Biochemist: The site on 50S ribosomal protein L17, from an unclassified Parcubacteria group organism, is largely helical and mixes arginines and lysines with leucines and alanines. How can an antibody accommodate so much positive charge while covering the nonpolar surface in between?

The target sequence is MRHRRAKFTLSRTPAERRALARKLGIALITHGKIATTPARAQFVRQFVEPLVTTAKANTLTSRRRLIAALGNRQAAALLLKRADAYRSRPGGYTRMTRLPTHRSGDHAPQVLIEFV

The starting antibody Fv is VH: DVQLQESGPSLVKPSQTLSLTCSVTGDSVSSGLWSWIRKFPGNRLEYMGYVNSDGRAYYNPSLKSRISITRDTSKNQYYLDLNSVTTEDTATYYCANDFSEYWGQGTLVTVSA VL: DIVLTQSPATLSVTPGNSVSLSCRASQSVLDSLHWYQQKSHESPRLLIKFATQSYSGIPSRFSGSGSGTDFTLSINSVETEDFGMYFCQQFFTNTDTFGGGTKLEIK

In silico complex, binder last:
């Protein structure tokens, strides 16, 4: 079987990948939505969706795991409050919507990723 | 610079519904958490609840049979409805954002016959 | 419910002296605690985030310490503009709670 796809390696090193995941994840959690490239949107979704599941447990252990993963105490606290709204939802806490293709200066494709 | 402003009646009769509006500028009510907090005479603060960016709400269990928090993203406003009020609901009501970083100026609501 | 107990209820101080205000939680809230100042006829003003982080624009004479259950707000060299009410707030649970406040007044 083929190995997992390389499209989730947006940076070369594990430390660089972790920093990017934290940056995008914190932005998504803080603002509820972000506009970014399709690859980055998929990357941050893979990072954030398991954290929502962890947050739903709402224990001291889950809070510590969120703080460790995000490196940001305010973002962890925000995610814990948001996760209460998903208590009866088993998954799929985010959605991706394709934005209009034109953008001043670069025409790069853009995706909106947001909490449902 | 986020600004929040409460509006609504200053006097409500017992058994009626208290309805307040929070108008938000500098941020969108479609993002983050938007809460109501009240301060009773004697300086006791009570967290009433919040509405999430997706329109779902959380309510303090002490209030949950009487309270509703909703939002209107087109007006960038969110609302408090508190049913069946008594004189014990007399308080200054504040709207506030995520973890109470920004507060409105507060509005005193008196419940009196 | 997590009860926050603030002490003392009232603290009288001569301007220029330093003070410490206490907030104690009935169970651990980790660092999920904020400190506020509220003067008469004003809304609360955030001073300290997450027990120890000074909020933007807050004078350096304000500092926070502690974690878990015991928290302290310190004010070095109190100024006349500092008199008023001080509250702690926990947001460890979905239902936030507030301390009863400490009134800082001129001696």
């Amino acid at each position: 079987m083929r190995h997992r796809r390389a499209k989730f390696t947006l940076s070369r090193t594990p430390a660089e990948r972790r920093a990017l995941a934290r940056k995008l994840g914190i932005a998504l959690i803080t603002h509820g939505k972000i506009a970014t490239t399709p690859a980055r949107a998929q990357f941050v979704r893979q990072f954030v969706e398991p954290l929502v599941t962890t947050a739903k447990a709402n224990t001291l252990t889950s809070r510590r795991r969120l703080i460790a993963a995000l490196g940001n105490r305010q973002a962890a606290a925000l995610l814990l409050k948001r996760a209460d709204a998903y208590r009866s939802r088993p998954g799929g806490y985010t959605r991706m919507t394709r934005l209009p293709t034109h953008r001043s200066g670069d025409h790069a494709p853009q995706v909106l990723i947001e909490f449902v | 610079d986020v600004q929040l402003q409460e509006s609504g009646p200053s006097l409500v009769k017992p058994s009626q519904t208290l309805s307040l509006t929070c108008s938000v500028t500098g941020d969108s009510v479609s993002s983050g958490l938007w809460s109501w907090i009240r301060k009773f005479p004697g300086n006791r603060l009570e967290y009433m609840g919040y509405v999430n960016s997706d329109g779902r709400a959380y309510y303090n269990p002490s209030l949950k049979s009487r309270i509703s928090i909703t939002r209107d993203t087109s007006k960038n406003q969110y609302y408090l409805d508190l049913n069946s009020v008594t004189t014990e609901d007399t308080a200054t009501y504040y709207c506030a954002n995520d973890f109470s970083e920004y507060w409105g100026q507060g509005t005193l609501v008196t419940v009196s016959a | 419910d997590i009860v926050l107990t603030q002490s003392p209820a009232t603290l009288s101080v001569t301007p220029g002296n330093s003070v410490s205000l206490s907030c104690r939680a009935s169970q651990s809230v980790l660092d999920s605690l904020h400190w506020y100042q509220q003067k008469s006829h004003e809304s609360p003003r955030l001073l300290i985030k997450f027990a120890t982080q000074s909020y933007s624009g807050i004078p350096s004479r304000f500092s926070g310490s502690g974690s878990g259950t015991d928290f302290t707000l310190s004010i070095n060299s109190v100024e006349t503009e500092d008199f008023g009410m001080y509250f702690c707030q926990q947001f460890f649970t979905n239902t936030d709670t507030f301390g009863g406040g400490t009134k800082l007044e001129i001696k």

Structural biologist: All the structures and binding effects here are computed, not measured in a laboratory. Numbering runs sequentially along each chain. HC and LC mark the antibody's heavy and light chains, and residues without those labels are the target's.

Biochemist: What does the candidate LC F91Y/D96W do?

Structural biologist: In CDR-L3, LC F91 rests on A77 and LC D96 forms a salt bridge with K81. The predicted effect is strongly negative, and no reliable pose emerges. Losing the charge pair may matter, though the added hydroxyl could also contribute.

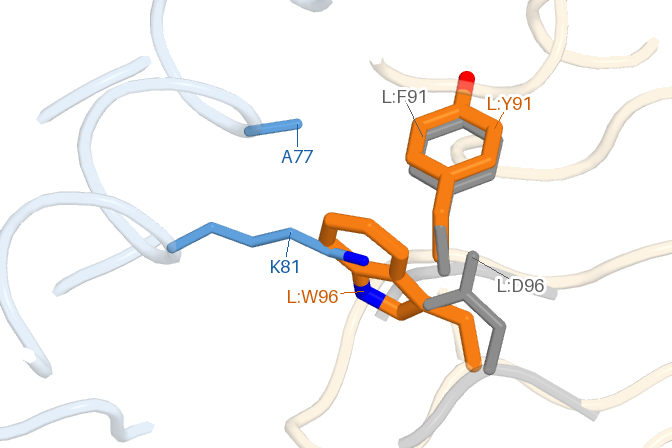
LC F91Y/D96W is overlaid on the earlier pose near A77 and K81, with old side chains gray, new ones orange and target residues blue. In every panel, a dashed line is a polar contact in that particular model; the text goes by what most predictions agree on, which may be fewer bonds.

Biochemist: And HC G32V/F99R?

Structural biologist: HC G32 in CDR-H1 has no stable contact, while HC F99 in CDR-H3 lies against Q74, A77, L78 and K81. This candidate is far less likely to bind, by the model, and its placement is uncertain. Arginine plausibly suits a partly nonpolar patch beside a lysine poorly, and valine could strain the loop.

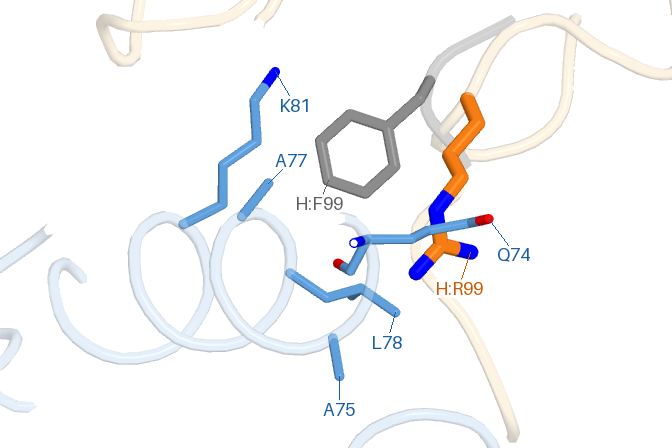
HC F99R is overlaid on the earlier pose beside Q74, A77, L78 and K81.

Biochemist: What about HC S31K/F99M?

Structural biologist: HC S31 sits against the target's H31, and HC F99 covers the patch just described. The predicted effect is strongly negative, with no dependable pose. Methionine stays nonpolar, so I suspect the extra positive charge, but the replacements cannot be separated.

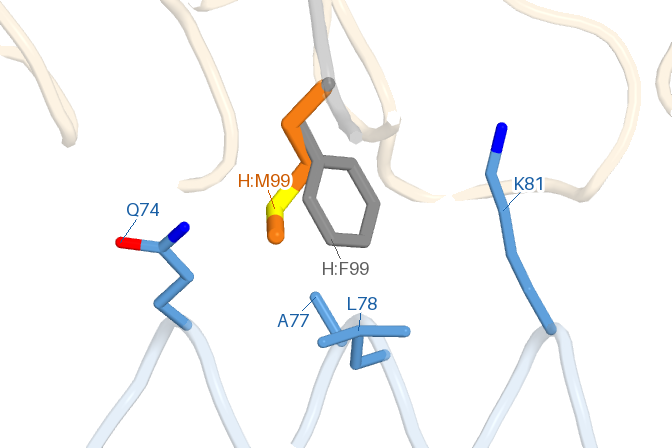
HC F99M is overlaid on the earlier pose near Q74, A77, L78 and K81.

Biochemist: How does LC N94L/D96Y fare?

Structural biologist: LC N94 hydrogen-bonds to D84, and LC D96 pairs with K81. By the model, the candidate is much less likely to bind, and it finds no convincing position. Leucine cannot make that hydrogen bond and tyrosine cannot make the salt bridge, so either loss could be responsible.

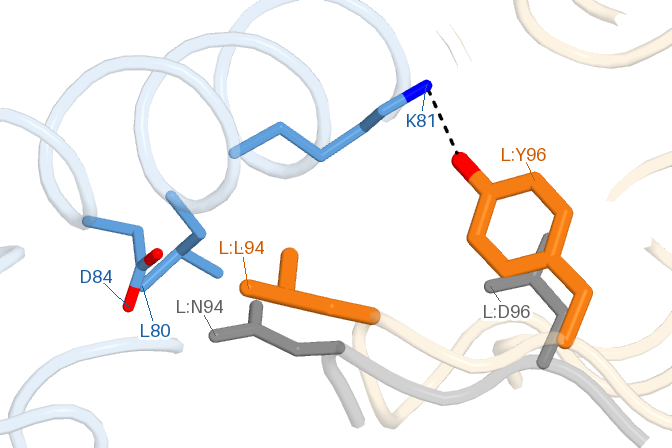
LC N94L/D96Y is shown with L80, K81 and D84.

Biochemist: What happens in CDR-H2 with HC N52W/R56W?

Structural biologist: HC N52 only grazes R82, and HC R56 brushes A85 and Y86. The predicted effect is large and negative, leaving no trustworthy pose. The tryptophans may be too bulky here, since a light contact need not mean there is room to spare.

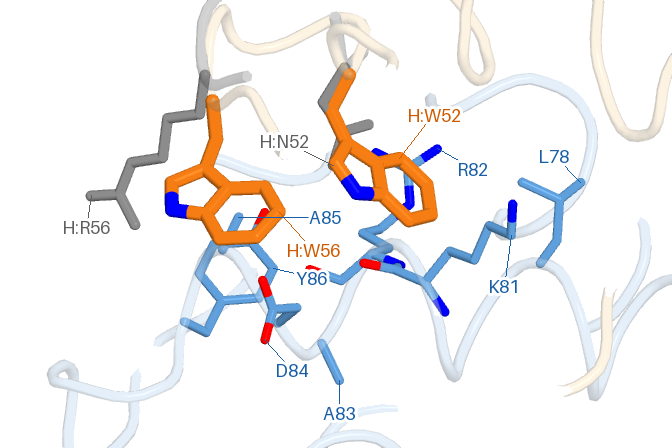
HC N52W/R56W is overlaid on the earlier pose near R82, A85 and Y86.

Biochemist: And HC D54W with LC F50Y?

Structural biologist: HC D54 has no lasting contact, whereas LC F50 in CDR-L2 lies on R73 and Q74. This pair is far less likely to bind, by the model. With the pose unresolved, contacts cannot tell us whether bulk, lost negative charge or the new hydroxyl matters.

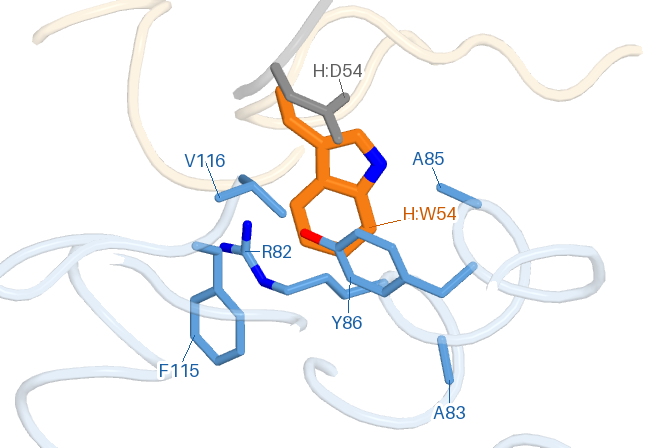
HC D54W is overlaid on the earlier pose near R82, Y86, F115 and V116.

Biochemist: What does HC N52L do alone?

Structural biologist: It replaces the asparagine that grazes R82. The predicted effect is positive, and this candidate becomes the working design. Leucine now packs against R82. An arginine has a hydrocarbon stem below its charged tip, and a medium-sized nonpolar side chain probably fits against it well.

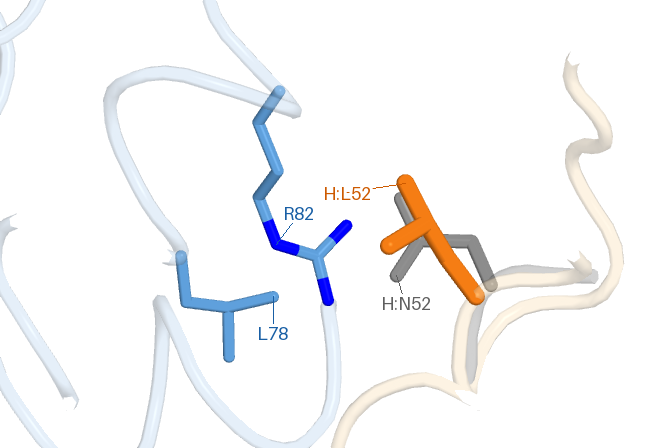
HC N52L is shown beside L78 and R82, with the old binder overlaid on the new pose.

Biochemist: On that background, what about HC D98S/F99P?

Structural biologist: HC D98 just reaches Q74, and HC F99 still covers Q74, A77, L78 and K81. The candidate is less likely to bind, by the model. Serine skims L78 and K81, while proline makes only faint contact with A77 and L78. Uncovering that patch is a likely cost, and proline may also constrain the loop.

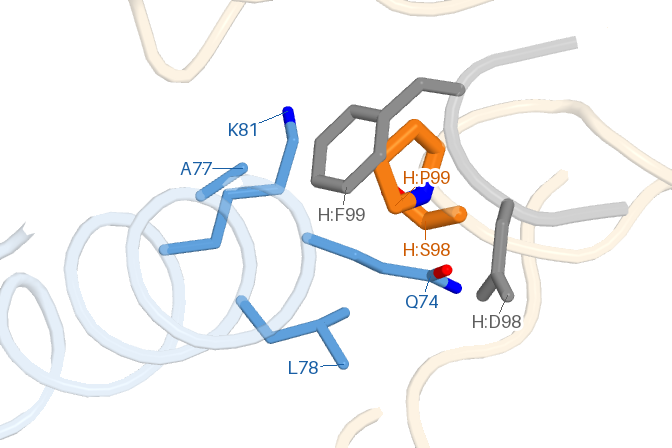
HC D98S/F99P is shown with Q74, A77, L78 and K81.

Biochemist: And HC S30D/F99L?

Structural biologist: HC S30 hydrogen-bonds through its backbone to H31, and HC F99 occupies the same patch. The predicted effect is positive, so both replacements enter the working design. The aspartate forms a salt bridge with K33, and leucine keeps the phenylalanine's partners. HC S31 gains a hydrogen bond to H31, while HC S53 loses one to R82. The new charge pair may drive the gain, though neither replacement is isolated. Evidently HC 99 need not be aromatic.

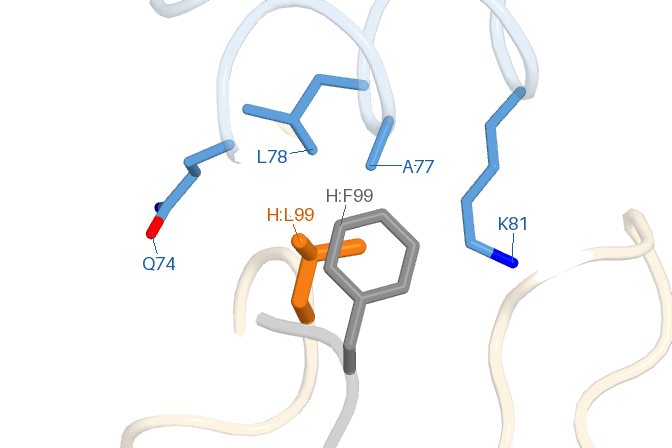
HC F99L is shown with Q74, A77, L78 and K81.

Biochemist: What comes of HC Y50F with LC D96F?

Structural biologist: Both original residues hold K81: HC Y50 packs on it and hydrogen-bonds to its backbone, and LC D96 pairs with its charge. The predicted effect is strongly negative, with no settled pose. Phenylalanine can supply neither polar interaction, which probably leaves K81 poorly anchored.

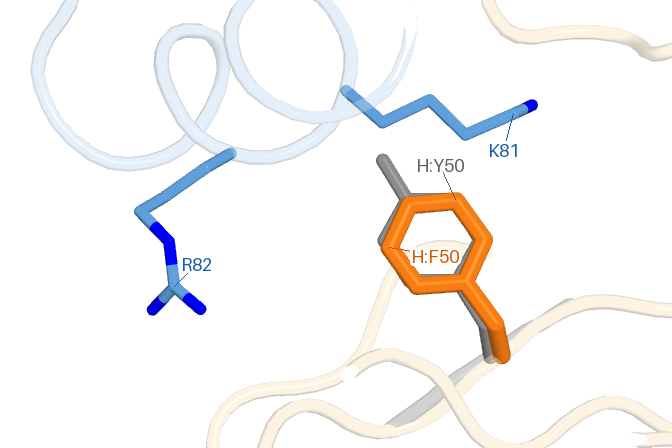
HC Y50F is overlaid on the earlier pose beside K81 and R82.

Biochemist: And HC Y50L by itself?

Structural biologist: That replaces the tyrosine holding K81 and keeps LC D96. By the model, it is much less likely to bind, and no reliable pose remains. So this position matters independently. Both replacements tried here lack the hydroxyl, which suggests a role for the hydrogen bond, although leucine also removes the ring.

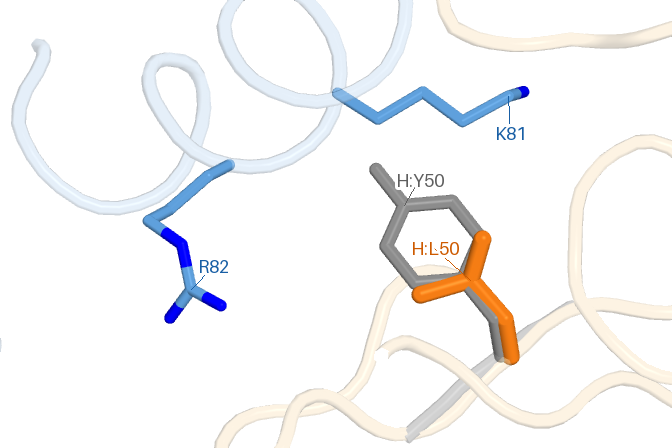
HC Y50L is overlaid on the earlier pose beside K81 and R82.

Biochemist: How about HC S53R/R56G?

Structural biologist: HC S53 lightly touches H31, G32 and R82. HC R56 now packs on Y86 and hydrogen-bonds to the V116 backbone, though it sits near the positive R89. The predicted effect is negative. The pose shifts, and the new arginine packs on G32, K33 and E114, forming a salt bridge with E114 but approaching the like charge of K33. Glycine makes no stable contact, and HC D30 loses its packing on K33. These costs seem to outweigh the new bridge.

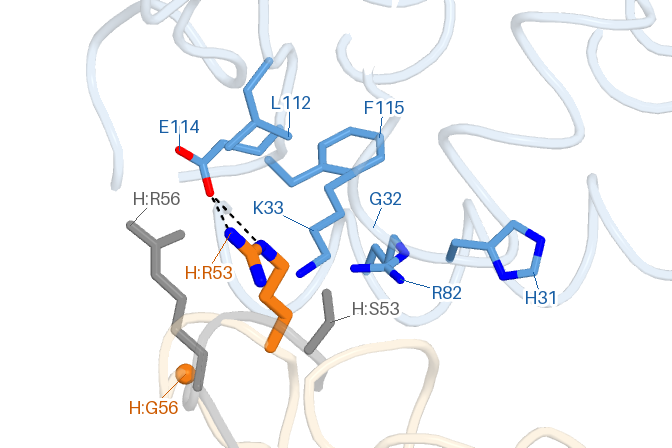
HC S53R/R56G is shown with H31, G32, K33, R82 and E114.

Biochemist: What about HC D54S with LC L30D?

Structural biologist: HC D54 skims Y86, F115 and V116, and LC L30 in CDR-L1 rests on L60 and R63. This candidate is far more likely to bind, by the model, and becomes the working design. LC D30 keeps that packing and adds salt bridges to R63 and R64. LC D31 also gains a bridge to R63, while LC F92 loses its backbone hydrogen bond there. The serine only brushes F115 and V116, so matching the arginines' charge is the likelier explanation, though the replacements come together.

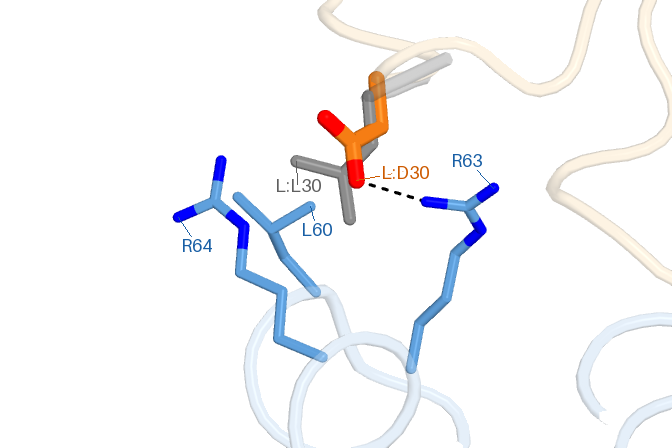
LC L30D is shown with L60, R63 and R64.

Biochemist: What does LC F92H do?

Structural biologist: LC F92 lies against L60 and R63. The predicted effect is large and negative. Histidine only grazes N58, L60 and R63, and a regained hydrogen bond from LC N94 to D84 does not compensate. The smaller, more polar ring probably covers the leucine and the arginine stem poorly.

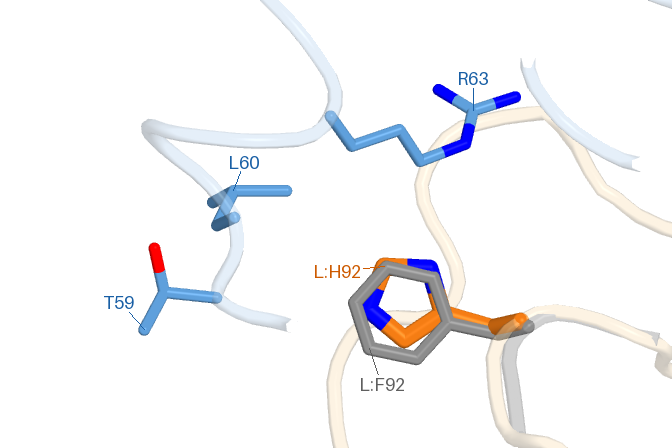
LC F92H is shown with T59, L60 and R63.

Biochemist: And HC R56V with LC S32W?

Structural biologist: HC R56 packs on A85, Y86 and V116, keeping its hydrogen bond to the V116 backbone, while LC S32 hydrogen-bonds to R63. By the model, the candidate is less likely to bind. Valine just reaches A85. Tryptophan packs on R63, A77 and L80, and LC F92 recovers its backbone bond to R63, but LC D30 loses its packing on R63 and its bridges to R63 and R64. The big ring may disrupt that charge network.

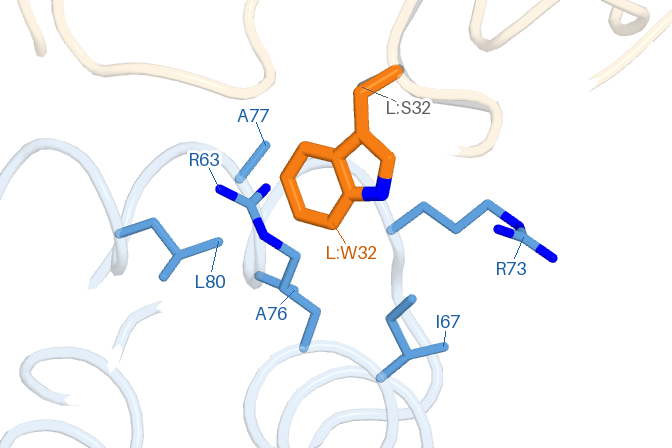
LC S32W is shown with R63, R73, A77 and L80.

Biochemist: What if HC R56V comes with HC D98L instead?

Structural biologist: HC R56 has those same contacts, and HC D98 brushes Q74 and L78. The predicted effect is about neutral, and the working design stays. Valine again barely reaches A85, while leucine packs on L78. Either HC R56 contributes little overall, perhaps because R89 repels it, or the leucine offsets its loss. The first reading would point to LC S32W as the previous candidate's problem.

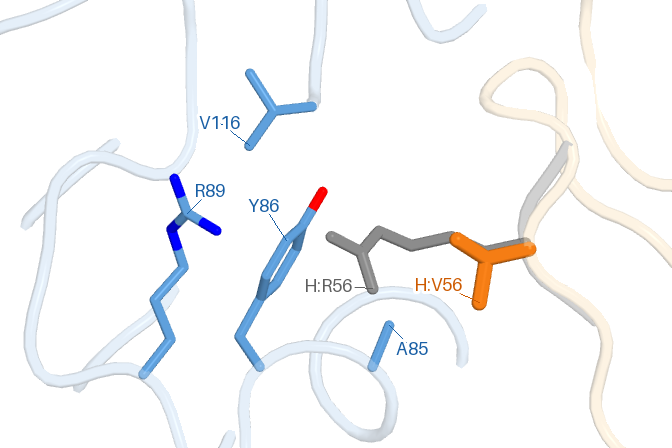
HC R56V is shown with A85, Y86, R89 and V116.

Biochemist: And LC F50V?

Structural biologist: LC F50 lies on R73 and Q74. The replacement makes the antibody far less likely to bind, by the model, and no credible pose emerges. Valine probably cannot reach across those long side chains. The earlier tyrosine kept a ring but came with HC D54W, so it does not show that any aromatic would serve.

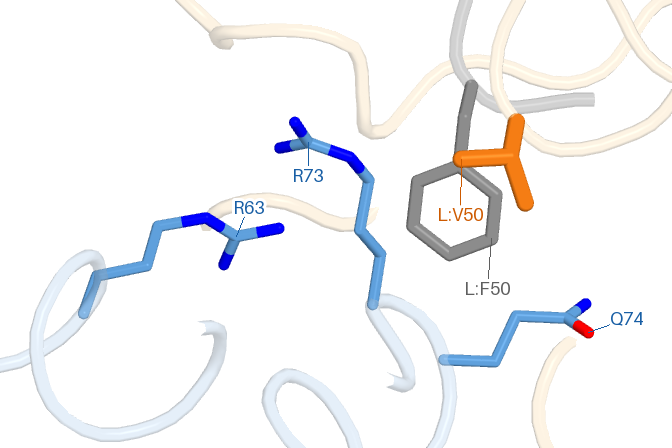
LC F50V is shown with R63, R73 and Q74.

Biochemist: Which design comes out best overall?

Structural biologist: The one carrying HC S30D/N52L/D54S/F99L and LC L30D. By the model, it is far more likely to bind than the start, and its interface is predicted with confidence.

Its sequence is VH: DVQLQESGPSLVKPSQTLSLTCSVTGDSVDSGLWSWIRKFPGNRLEYMGYVLSSGRAYYNPSLKSRISITRDTSKNQYYLDLNSVTTEDTATYYCANDLSEYWGQGTLVTVSA VL: DIVLTQSPATLSVTPGNSVSLSCRASQSVDDSLHWYQQKSHESPRLLIKFATQSYSGIPSRFSGSGSGTDFTLSINSVETEDFGMYFCQQFFTNTDTFGGGTKLEIK

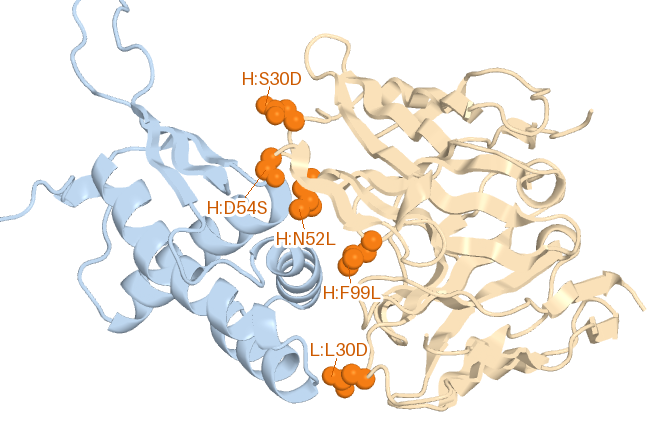
The whole final complex shows the target in pale blue, the binder in pale orange and the side chains that differ from the start as orange spheres.

Biochemist: So what does this target want from a binder?

Structural biologist: The predictions favor acidic side chains facing its positive charges: LC D30 at R63 and R64, LC D31 at R63 and R73, HC D30 at K33, and LC D96 at K81. Among these they favor nonpolar cover, with HC L52 on R82, HC L33 and HC L99 around L78 and K81, and LC F91 on A77.

The clearest evidence for what to keep comes from single replacements: HC Y50, whose ring and hydroxyl both engage K81, LC F50 on R73 and Q74, and LC F92 on L60 and R63. The predictions disfavor smaller side chains at those positions. More tentatively, since those replacements come in pairs, they argue against adding positive charge, introducing tryptophans, putting proline at HC 99, or trading LC D96 for an aromatic.